The target was late endosomal/lysosomal adaptor and MAPK and MTOR activator 5 from Schistosomatidae, or possibly one domain of it. Its binding site comprised a helix, a neighbouring beta strand and the acidic loop between them.

Target sequence: METKLLGNLSRVSSNPKVTAVQCIDSDGLCIASHGTVNDQTAGVLSSIYKHAAGIEESSESPVLIIEFESKSSILCEVYGVLTVVHKNQ

Starting nanobody (VHH): QVQLQESGGGLVQPGGSLRLSCAASGFTLSDYIMYWVRQAPEKGLEWVSTITARRGKLWYADSVKGRFTVSRDNAKNTLYLQMNSLKPEDAAQYYCAKLAPLRPNTYRFYRGQGTQVTVSS

Here is the predicted structure of the unmutated complex.
């Protein structure tokens, strides 16, 4: 699992628009990252994602895109780990 | 065009109350999951509350439970946040946000420009 996670982080980080990638556990703790991340936001992103995932009735974990003026964050959960990709727009 | 416009912020004393409004245009607010989030300069973004589409299931951050109430007025296409017993740590820029489907199993989280809440004695 850790080897697949690190490989996925490296693959996603090769996109030149990606500024950071982080993995967040179910307790809201950042357990892996690539690039510069603000660790203080991990718990907030986890909270936002958990309620989006509770949209109901779907067995699939949703993908959530959070957009700011010049930045976007893409959130996806796989095997109980929330992966967040931060990129410039 | 889709817009979210927050209002109702201001200066209040500790223990006071404010009601924030989020007027939606270009879409029907009750069709979407809506959030209240806030951002203070030194603390980053914080989730405050969520209300689901249609039936309106509600969730609150532990820090605001019992003090804040989110509600929706479908006739006015407006989301509200009633904030009671305000504390200095509630001071922040408050945003409402829409969770909108983009494609199957993919959603966009859009927020408005925000409204400032200041709590000081």
């Amino acid at each position: 699992m850790e080897t697949k996670l690190l490989g996925n982080l490296s693959r996603v980080s090769s996109n030149p628009k990606v500024t950071a990638v982080q993995c967040i556990d179910s307790d809201g703790l950042c357990i892996a990252s690539h690039g510069t991340v603000n660790d203080q936001t991990a718990g907030v992103l986890s909270s936002i994602y958990k309620h989006a995932a509770g949209i109901e009735e779907s067995s699939e974990s949703p993908v959530l895109i959070i957009e700011f003026e010049s930045k976007s964050s893409i959130l996806c959960e796989v095997y109980g780990v929330l992966t967040v990709v931060h990129k410039n727009q | 065009q889709v817009q979210l416009q927050e209002s109702g912020g201001g200066l209040v004393q500790p223990g006071g109350s404010l009601r924030l409004s989020c007027a939606a245009s270009g879409f029907t607010l009750s069709d979407y999951i809506m959030y209240w989030v806030r951002q203070a300069p030194e603390k980053g973004l914080e989730w405050v509350s969520t209300i689901t589409a249609r039936r309106g299931k509600l969730w609150y951050a532990d820090s605001v439970k019992g003090r804040f109430t989110v509600s929706r007025d479908n006739a006015k296409n407006t989301l509200y946040l009633q904030m009671n017993s305000l504390k200095p740590e509630d001071a922040a820029q408050y945003y409402c946000a829409k969770l909108a489907p983009l494609r199957p199993n993919t959603y966009r989280f859009y927020r408005g420009q925000g409204t400032q809440v200041t709590v000081s004695s």

Every structure and binding outcome here was predicted by a computer model, and none was measured. Residues are numbered sequentially along each chain, without an antibody numbering scheme.

In the starting model, the binder's CDR3 paired backbone to backbone with the target strand, while CDR1, CDR2 and framework Trp47 met the helix. Each mutant was built on and compared with the current lead, the best design up to that point.

The first swap, p.Phe109Val in CDR3, was predicted to be strongly deleterious. Phenylalanine had rested against target Ile48 and Ile66 while its backbone hydrogen-bonded to Ile65. With valine, the model found no reliable binding arrangement, perhaps because the short side chain could not span the gap between helix and strand.

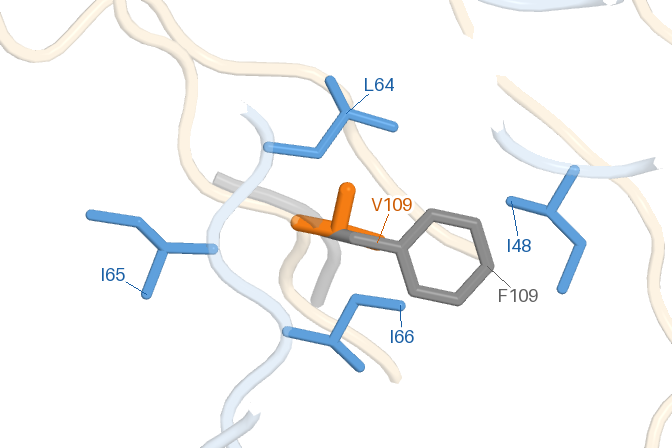
The p.Phe109Val swap, with the old side chain in gray, the new one in orange and target Ile48, Leu64, Ile65 and Ile66 in blue. Here and below, any dashes link polar atoms that lie close in one sampled model; the description keeps to bonds found in a majority of the models.

In CDR2, p.Thr50Ile was predicted to be deleterious. Threonine had lain against target His51, and the mutant could not be placed with confidence. Isoleucine adds bulk and removes a hydroxyl, either of which might have suited this polar part of the helix poorly.

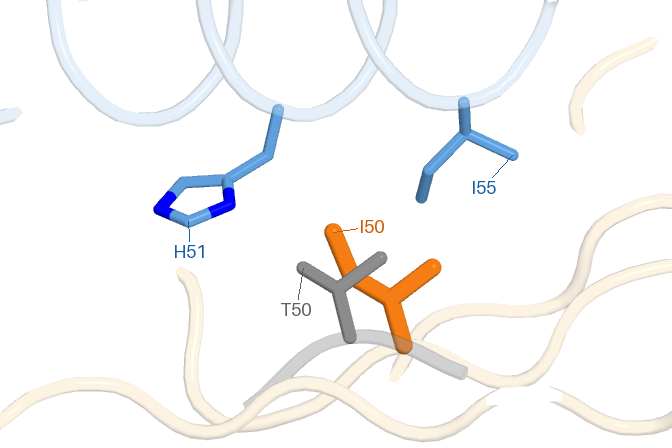
The p.Thr50Ile swap beside target His51 and Ile55.

The CDR3 mutant p.Pro104Arg was predicted to be beneficial and became the current lead. Neither residue held a consistent contact with the target. Elsewhere, binder Phe109 gained target Phe68, while binder Leu99 and Tyr107 lost target Leu64 and Ile55, respectively. These contacts did not clearly explain the gain, though a freer backbone or a positive charge near the acidic loop may have helped.

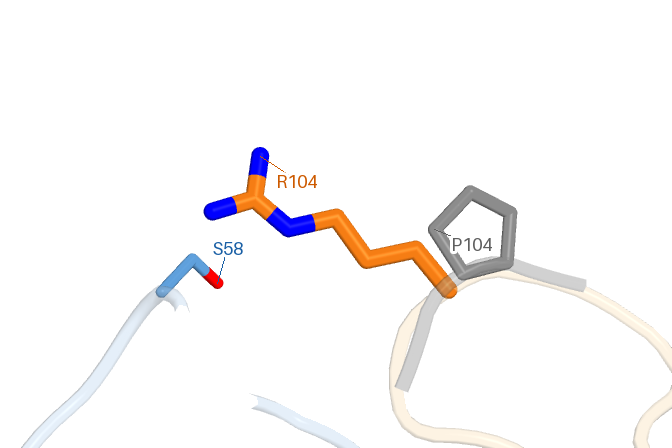
The p.Pro104Arg swap near target Ser58, with the old binder overlaid on the new pose.

Nearby, p.Pro101Arg was predicted to be deleterious. Position 101 had no lasting target contact before or after, but the binder shifted. Its Tyr35, Trp47 and Phe109 came away from target Ile48, Ser47 and Phe68, respectively, and new packing between framework Leu45 and target Ile48 apparently did not compensate.

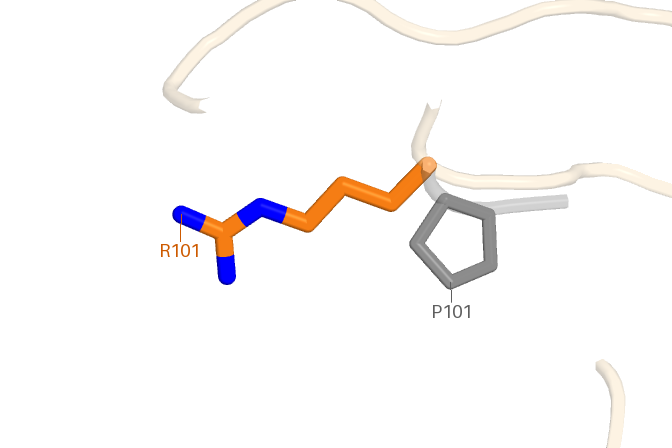
The p.Pro101Arg swap, with the old binder overlaid on the new pose and no target residue close enough to draw.

With p.Asn105Tyr, the predicted effect was beneficial, and the swap joined Arg104 in the current lead. In the previous lead's model, this CDR3 position already made backbone hydrogen bonds to target Glu56 and Ile65, further along the strand than its starting partner, Val63. Tyrosine kept those bonds and the packing against target Leu64, then added Glu56 and Pro62. Its broad ring probably covered surface that asparagine could not reach.

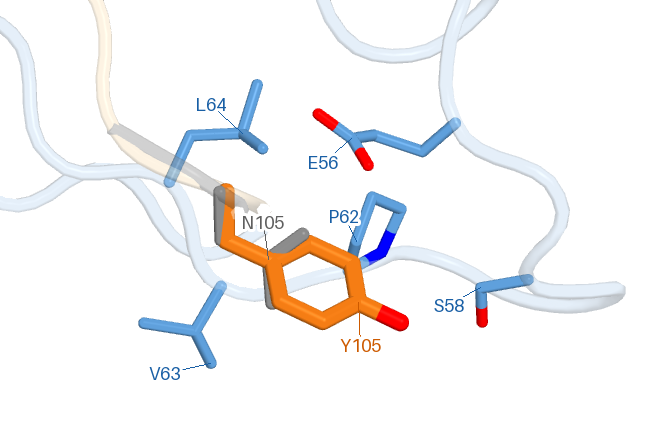
The p.Asn105Tyr swap among target Glu56, Ser58, Pro62, Val63 and Leu64.

The CDR1 swap p.Tyr35Ser was predicted to be highly deleterious. Tyrosine had pressed against target Ser47 and Ile48 and hydrogen-bonded to the Ser47 backbone. Serine gave no dependable complex. Although it also has a hydroxyl, it presumably lacked the length to deliver it to the helix, as well as the ring for packing.

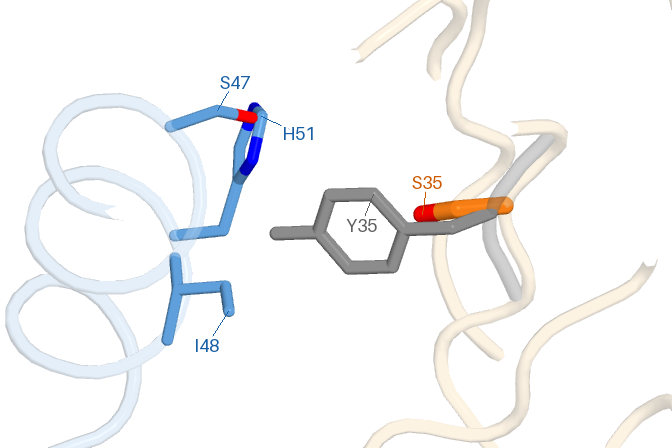
The p.Tyr35Ser mutant overlaid on the earlier pose, with target Ser47, Ile48 and His51.

Back in CDR3, p.Arg104Tyr was predicted to be deleterious. Arginine had only grazed target Glu56 and Glu57, and tyrosine made no persistent contact. Binder Tyr35 also lost its hydrogen bond to the target Ser47 backbone. The result suggested that a positive charge near the glutamates was useful even without close contact.

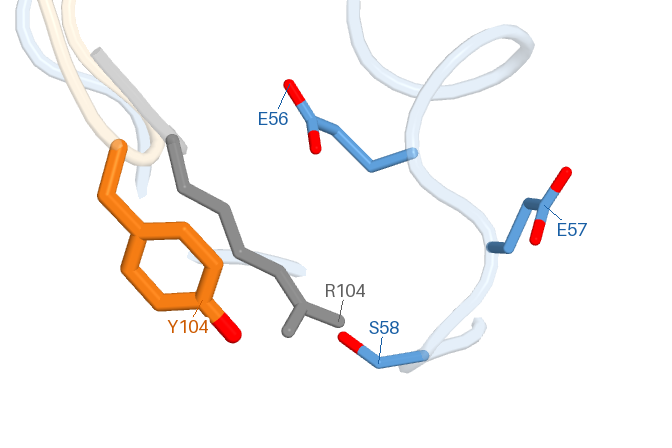
The p.Arg104Tyr swap near target Glu56, Glu57 and Ser58.

The prediction for p.Tyr107Phe was strongly deleterious. This CDR3 tyrosine had hydrogen-bonded to target Glu56 and the backbone of Ala52, and packed against both and Ile66. Phenylalanine kept the backbone pairing with target Ile65 and Glu67, but lost the side-chain bonds and settled against Ile55 and Leu64. A new salt bridge from binder Arg111 to target Glu69 did not rescue it. The missing hydroxyl had probably tied the ring to the helix.

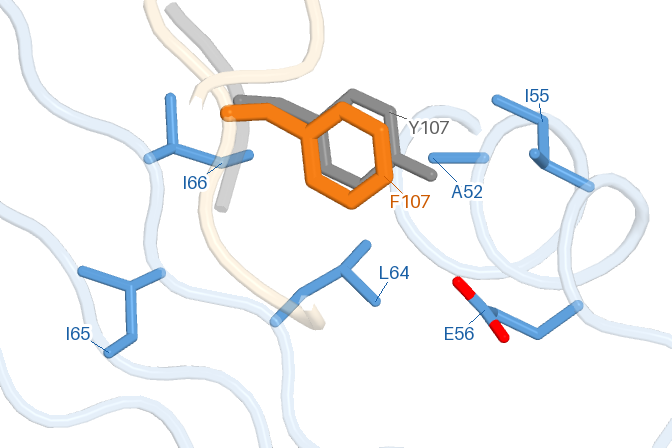
The p.Tyr107Phe swap among target Ala52, Ile55, Glu56, Leu64 and Ile66.

At the same position, p.Tyr107Leu was predicted to be severely deleterious. The model could no longer dock the binder convincingly. Leucine offered neither the flat ring nor the hydroxyl that had reached target Ala52 and Glu56, so hydrophobicity alone seemed insufficient.

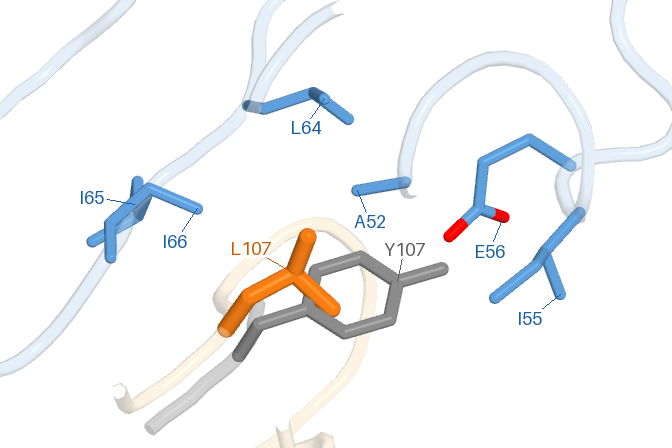
The p.Tyr107Leu mutant overlaid on the earlier pose, with target Ala52, Ile55, Glu56 and Ile66.

The CDR2 mutant p.Trp59Lys was predicted to be strongly deleterious. Tryptophan had covered target Lys50 and His51, whereas lysine left the binder's placement uncertain. The swap removed a wide aromatic surface and may also have introduced repulsion from the target lysine.

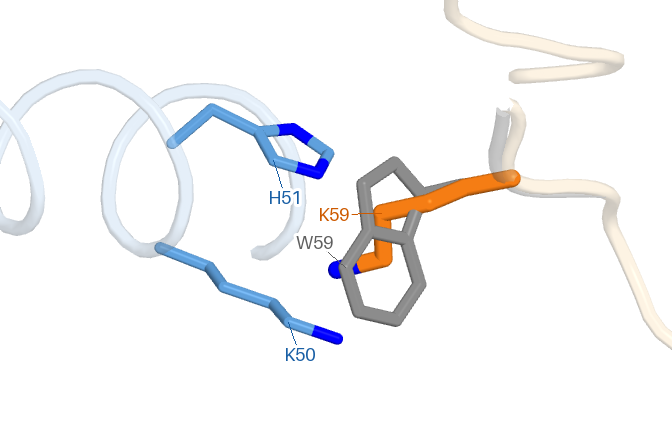
The p.Trp59Lys mutant overlaid on the earlier pose, with target Lys50 and His51.

For p.Phe109Ser, the model predicted a large deleterious effect. In the current lead, the phenylalanine touched target Ile48 and Phe68 and paired with the backbone of Glu67. No trustworthy complex emerged with serine, suggesting that the backbone pairing needed support from a large nonpolar side chain.

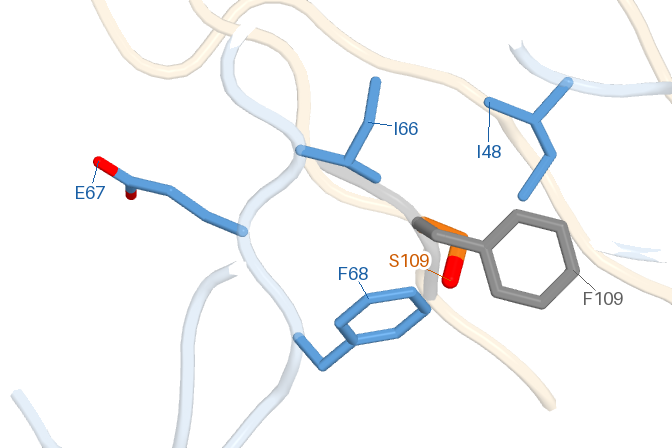
The p.Phe109Ser mutant overlaid on the earlier pose, with target Ile48, Ile66, Glu67 and Phe68.

In CDR1, p.Tyr35Leu was predicted to be highly deleterious. Leucine merely brushed target Ile48 and kept neither the packing nor the hydrogen bond at Ser47. A medium-sized hydrophobic residue apparently could not replace tyrosine's reach and polar tip.

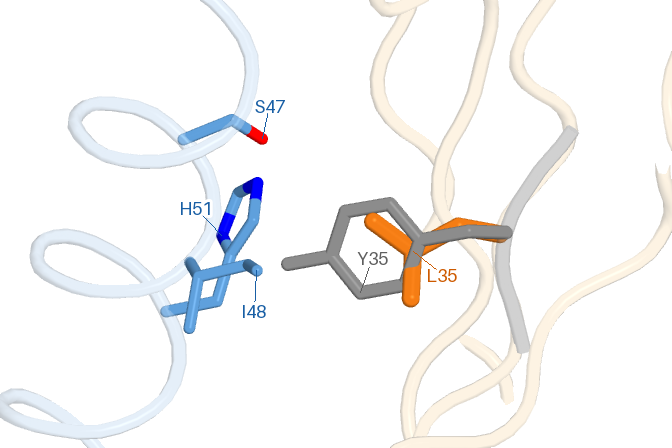
The p.Tyr35Leu swap beside target Ser47, Ile48 and His51.

Tried again, now with Tyr105 present, p.Pro101Arg was predicted to be beneficial and was carried into the current lead. Where proline had no regular partner, arginine formed a salt bridge with target Glu56. Binder Arg104 bridged to Glu56 too, and binder Arg108 replaced Leu102 and Thr106 in packing against target Glu67. Only position 105 distinguished this mutant from the earlier, deleterious attempt, so Tyr105 may have held CDR3 where the new arginine could reach the acidic loop.

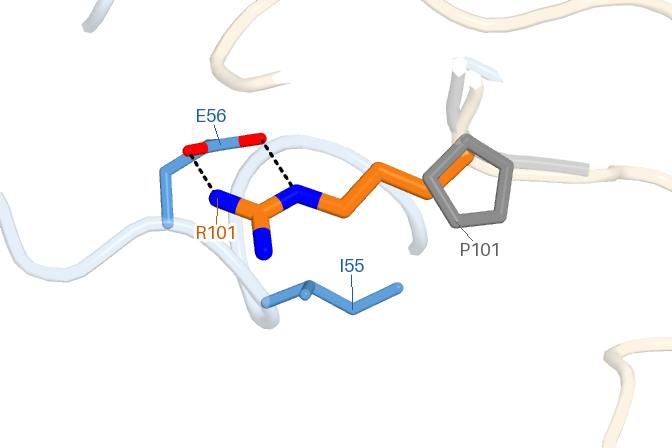
The p.Pro101Arg swap beside target Ile55 and Glu56.

The p.Tyr35Trp mutant was predicted to be strongly deleterious. By now the tyrosine hydrogen-bonded to the side chain of target Ser47 and the backbones of Ser47 and Ile48. Tryptophan yielded no well-defined complex, probably because its larger ring fitted poorly and could not reproduce the hydroxyl's bonds.

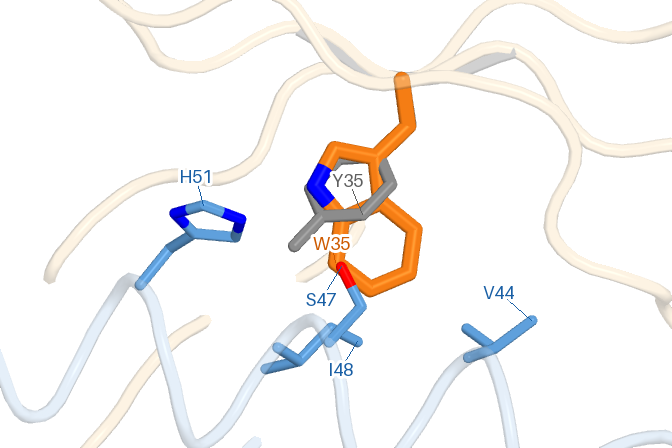
The p.Tyr35Trp mutant overlaid on the earlier pose, with target Val44, Ser47, Ile48 and His51.

A deleterious effect was predicted for p.Phe109Leu. Leucine packed against target Ile66 instead of Ile48 and Phe68, and its backbone partner changed from Glu67 to Ile65. As the binder shifted, its Tyr35 lost hydrogen bonding to target Ser47. Leucine seemed to supply some of the hydrophobic bulk, but not the shape that maintained the lead's alignment.

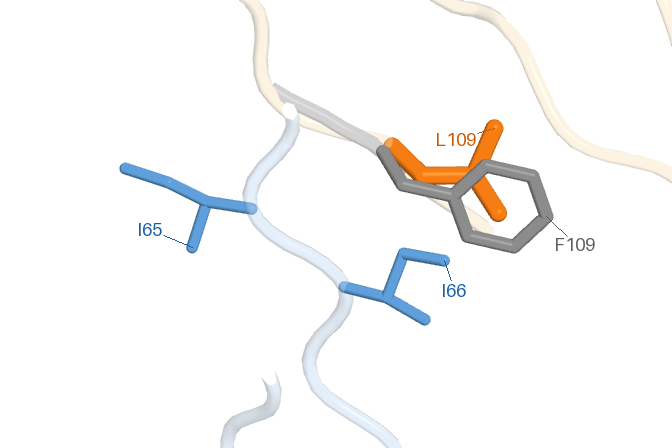
The p.Phe109Leu swap beside target Ile65 and Ile66, with the old binder overlaid on the new pose.

The charge reversal p.Arg104Glu was predicted to be severely deleterious. Arginine had made a salt bridge with target Glu56 and a hydrogen bond to the backbone of Glu57, while glutamate hardly reached Glu56. On the helix, binder Thr50 lost its bond to target Ser47, and binder Trp59 left target Lys50. Repulsion from the acidic loop was the likely cause, consistent with arginine also outperforming proline and tyrosine here.

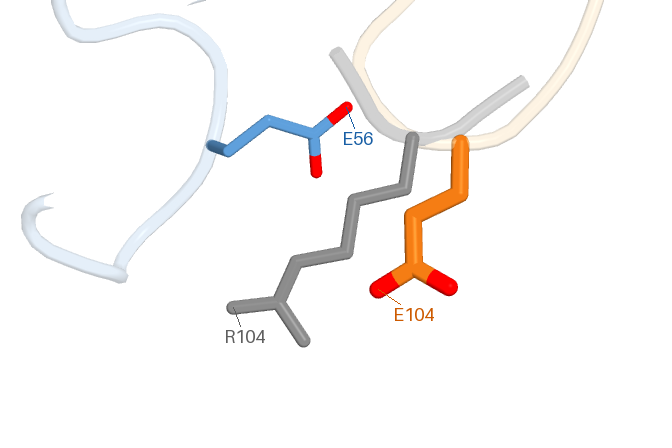
The p.Arg104Glu swap near target Glu56, with the old binder overlaid on the new pose.

The swap p.Tyr107Gly was predicted to be highly deleterious. Tyrosine had nestled among target Ala52, Ile55, Glu56 and Ile66, and without it the model settled on no reliable arrangement. Glycine removed the entire side chain and may also have loosened the segment paired with the target strand.

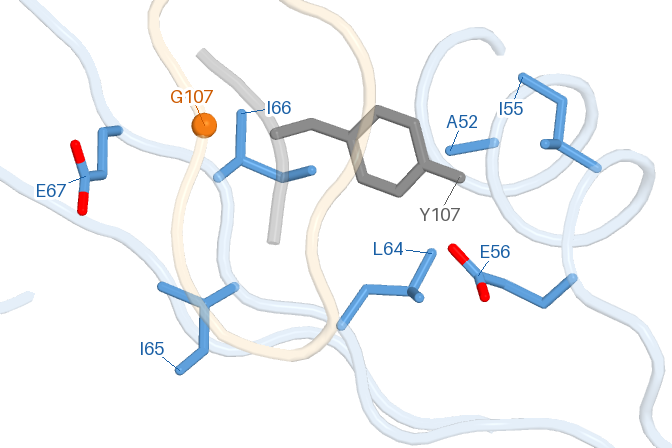
The p.Tyr107Gly mutant overlaid on the earlier pose, with target Ala52, Ile55, Glu56, Ile65, Ile66 and Glu67.

In CDR1, p.Ile33Asp was predicted to be deleterious. Isoleucine had leaned on target His51, but aspartate only skimmed His51 and Ile55. Neighbouring binder Tyr35 also lost its packing and hydrogen bonds at target Ser47. A short, charged residue probably made a poor substitute for nonpolar contact with the helix.

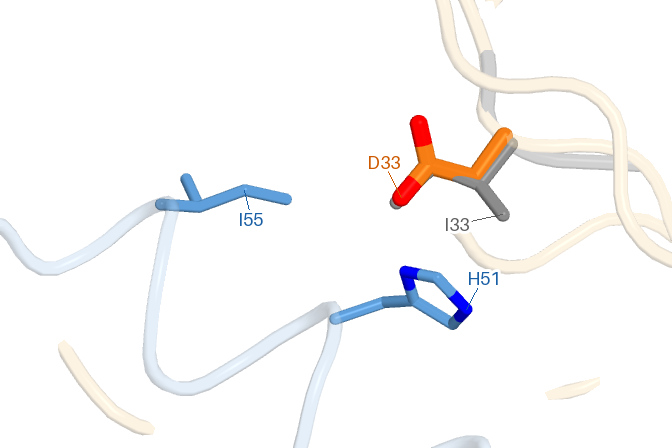
The p.Ile33Asp swap beside target His51 and Ile55.

The p.Phe109Ile mutant was predicted to be strongly deleterious. Isoleucine traded target Ile48 and Phe68 for Leu64 and Ile66, and its backbone paired with Ile65 in place of Glu67. The binder moved, separating its Ile33 from target His51 and breaking the bonds from its Tyr35 to target Ser47. Like valine, isoleucine branches next to the backbone, which may have made it a poorer mimic of phenylalanine than leucine was.

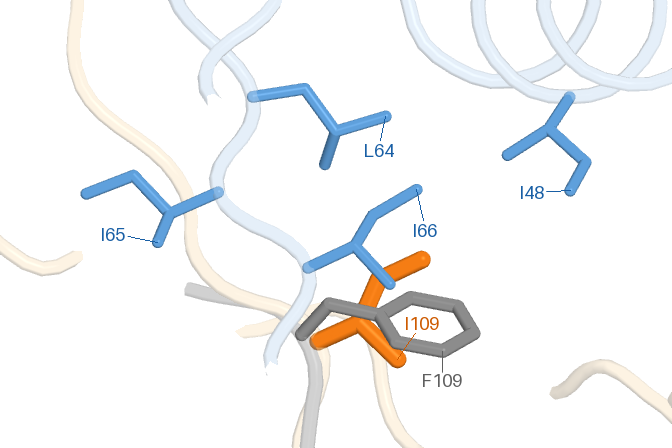
The p.Phe109Ile swap among target Ile48, Leu64, Ile65 and Ile66, with the old binder overlaid on the new pose.

The best design overall was p.Pro101Arg/p.Pro104Arg/p.Asn105Tyr, with all of its swaps in CDR3. It was predicted to bind far better than the starting nanobody, and its interface was modelled with confidence.

Final sequence: QVQLQESGGGLVQPGGSLRLSCAASGFTLSDYIMYWVRQAPEKGLEWVSTITARRGKLWYADSVKGRFTVSRDNAKNTLYLQMNSLKPEDAAQYYCAKLARLRRYTYRFYRGQGTQVTVSS

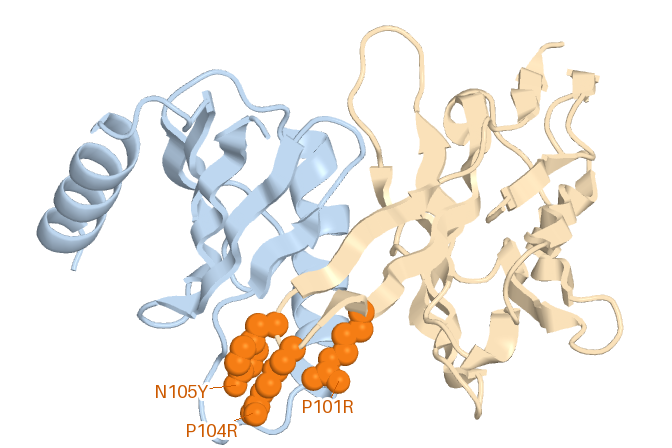
The whole final complex, with the target in pale blue, the binder in pale orange and the side chains that differ from the start as orange spheres.

Against this target, the predictions favored a CDR3 that paired with the strand at target Ile65 and Glu67 and presented aromatic side chains at alternating positions. Binder Tyr105 covered target Pro62 and Leu64, binder Tyr107 reached target Ala52 and Glu56 with its hydroxyl, and binder Phe109 met target Ile48 and Phe68. Along the helix, they favored binder Tyr35 against target Ser47 and Ile48, with the binder's nonpolar Ile33, small polar Thr50 and broad Trp59 around target His51. The acidic loop at target Glu56 and Glu57 was best matched by arginines at binder positions 104 and 101, the latter only once Tyr105 was present.

The predictions disfavored acidic residues at binder positions 33 and 104, lysine at 59, isoleucine at 50 and smaller side chains at 109. They also strongly disfavored every replacement tried for Tyr35 or Tyr107, even another aromatic residue.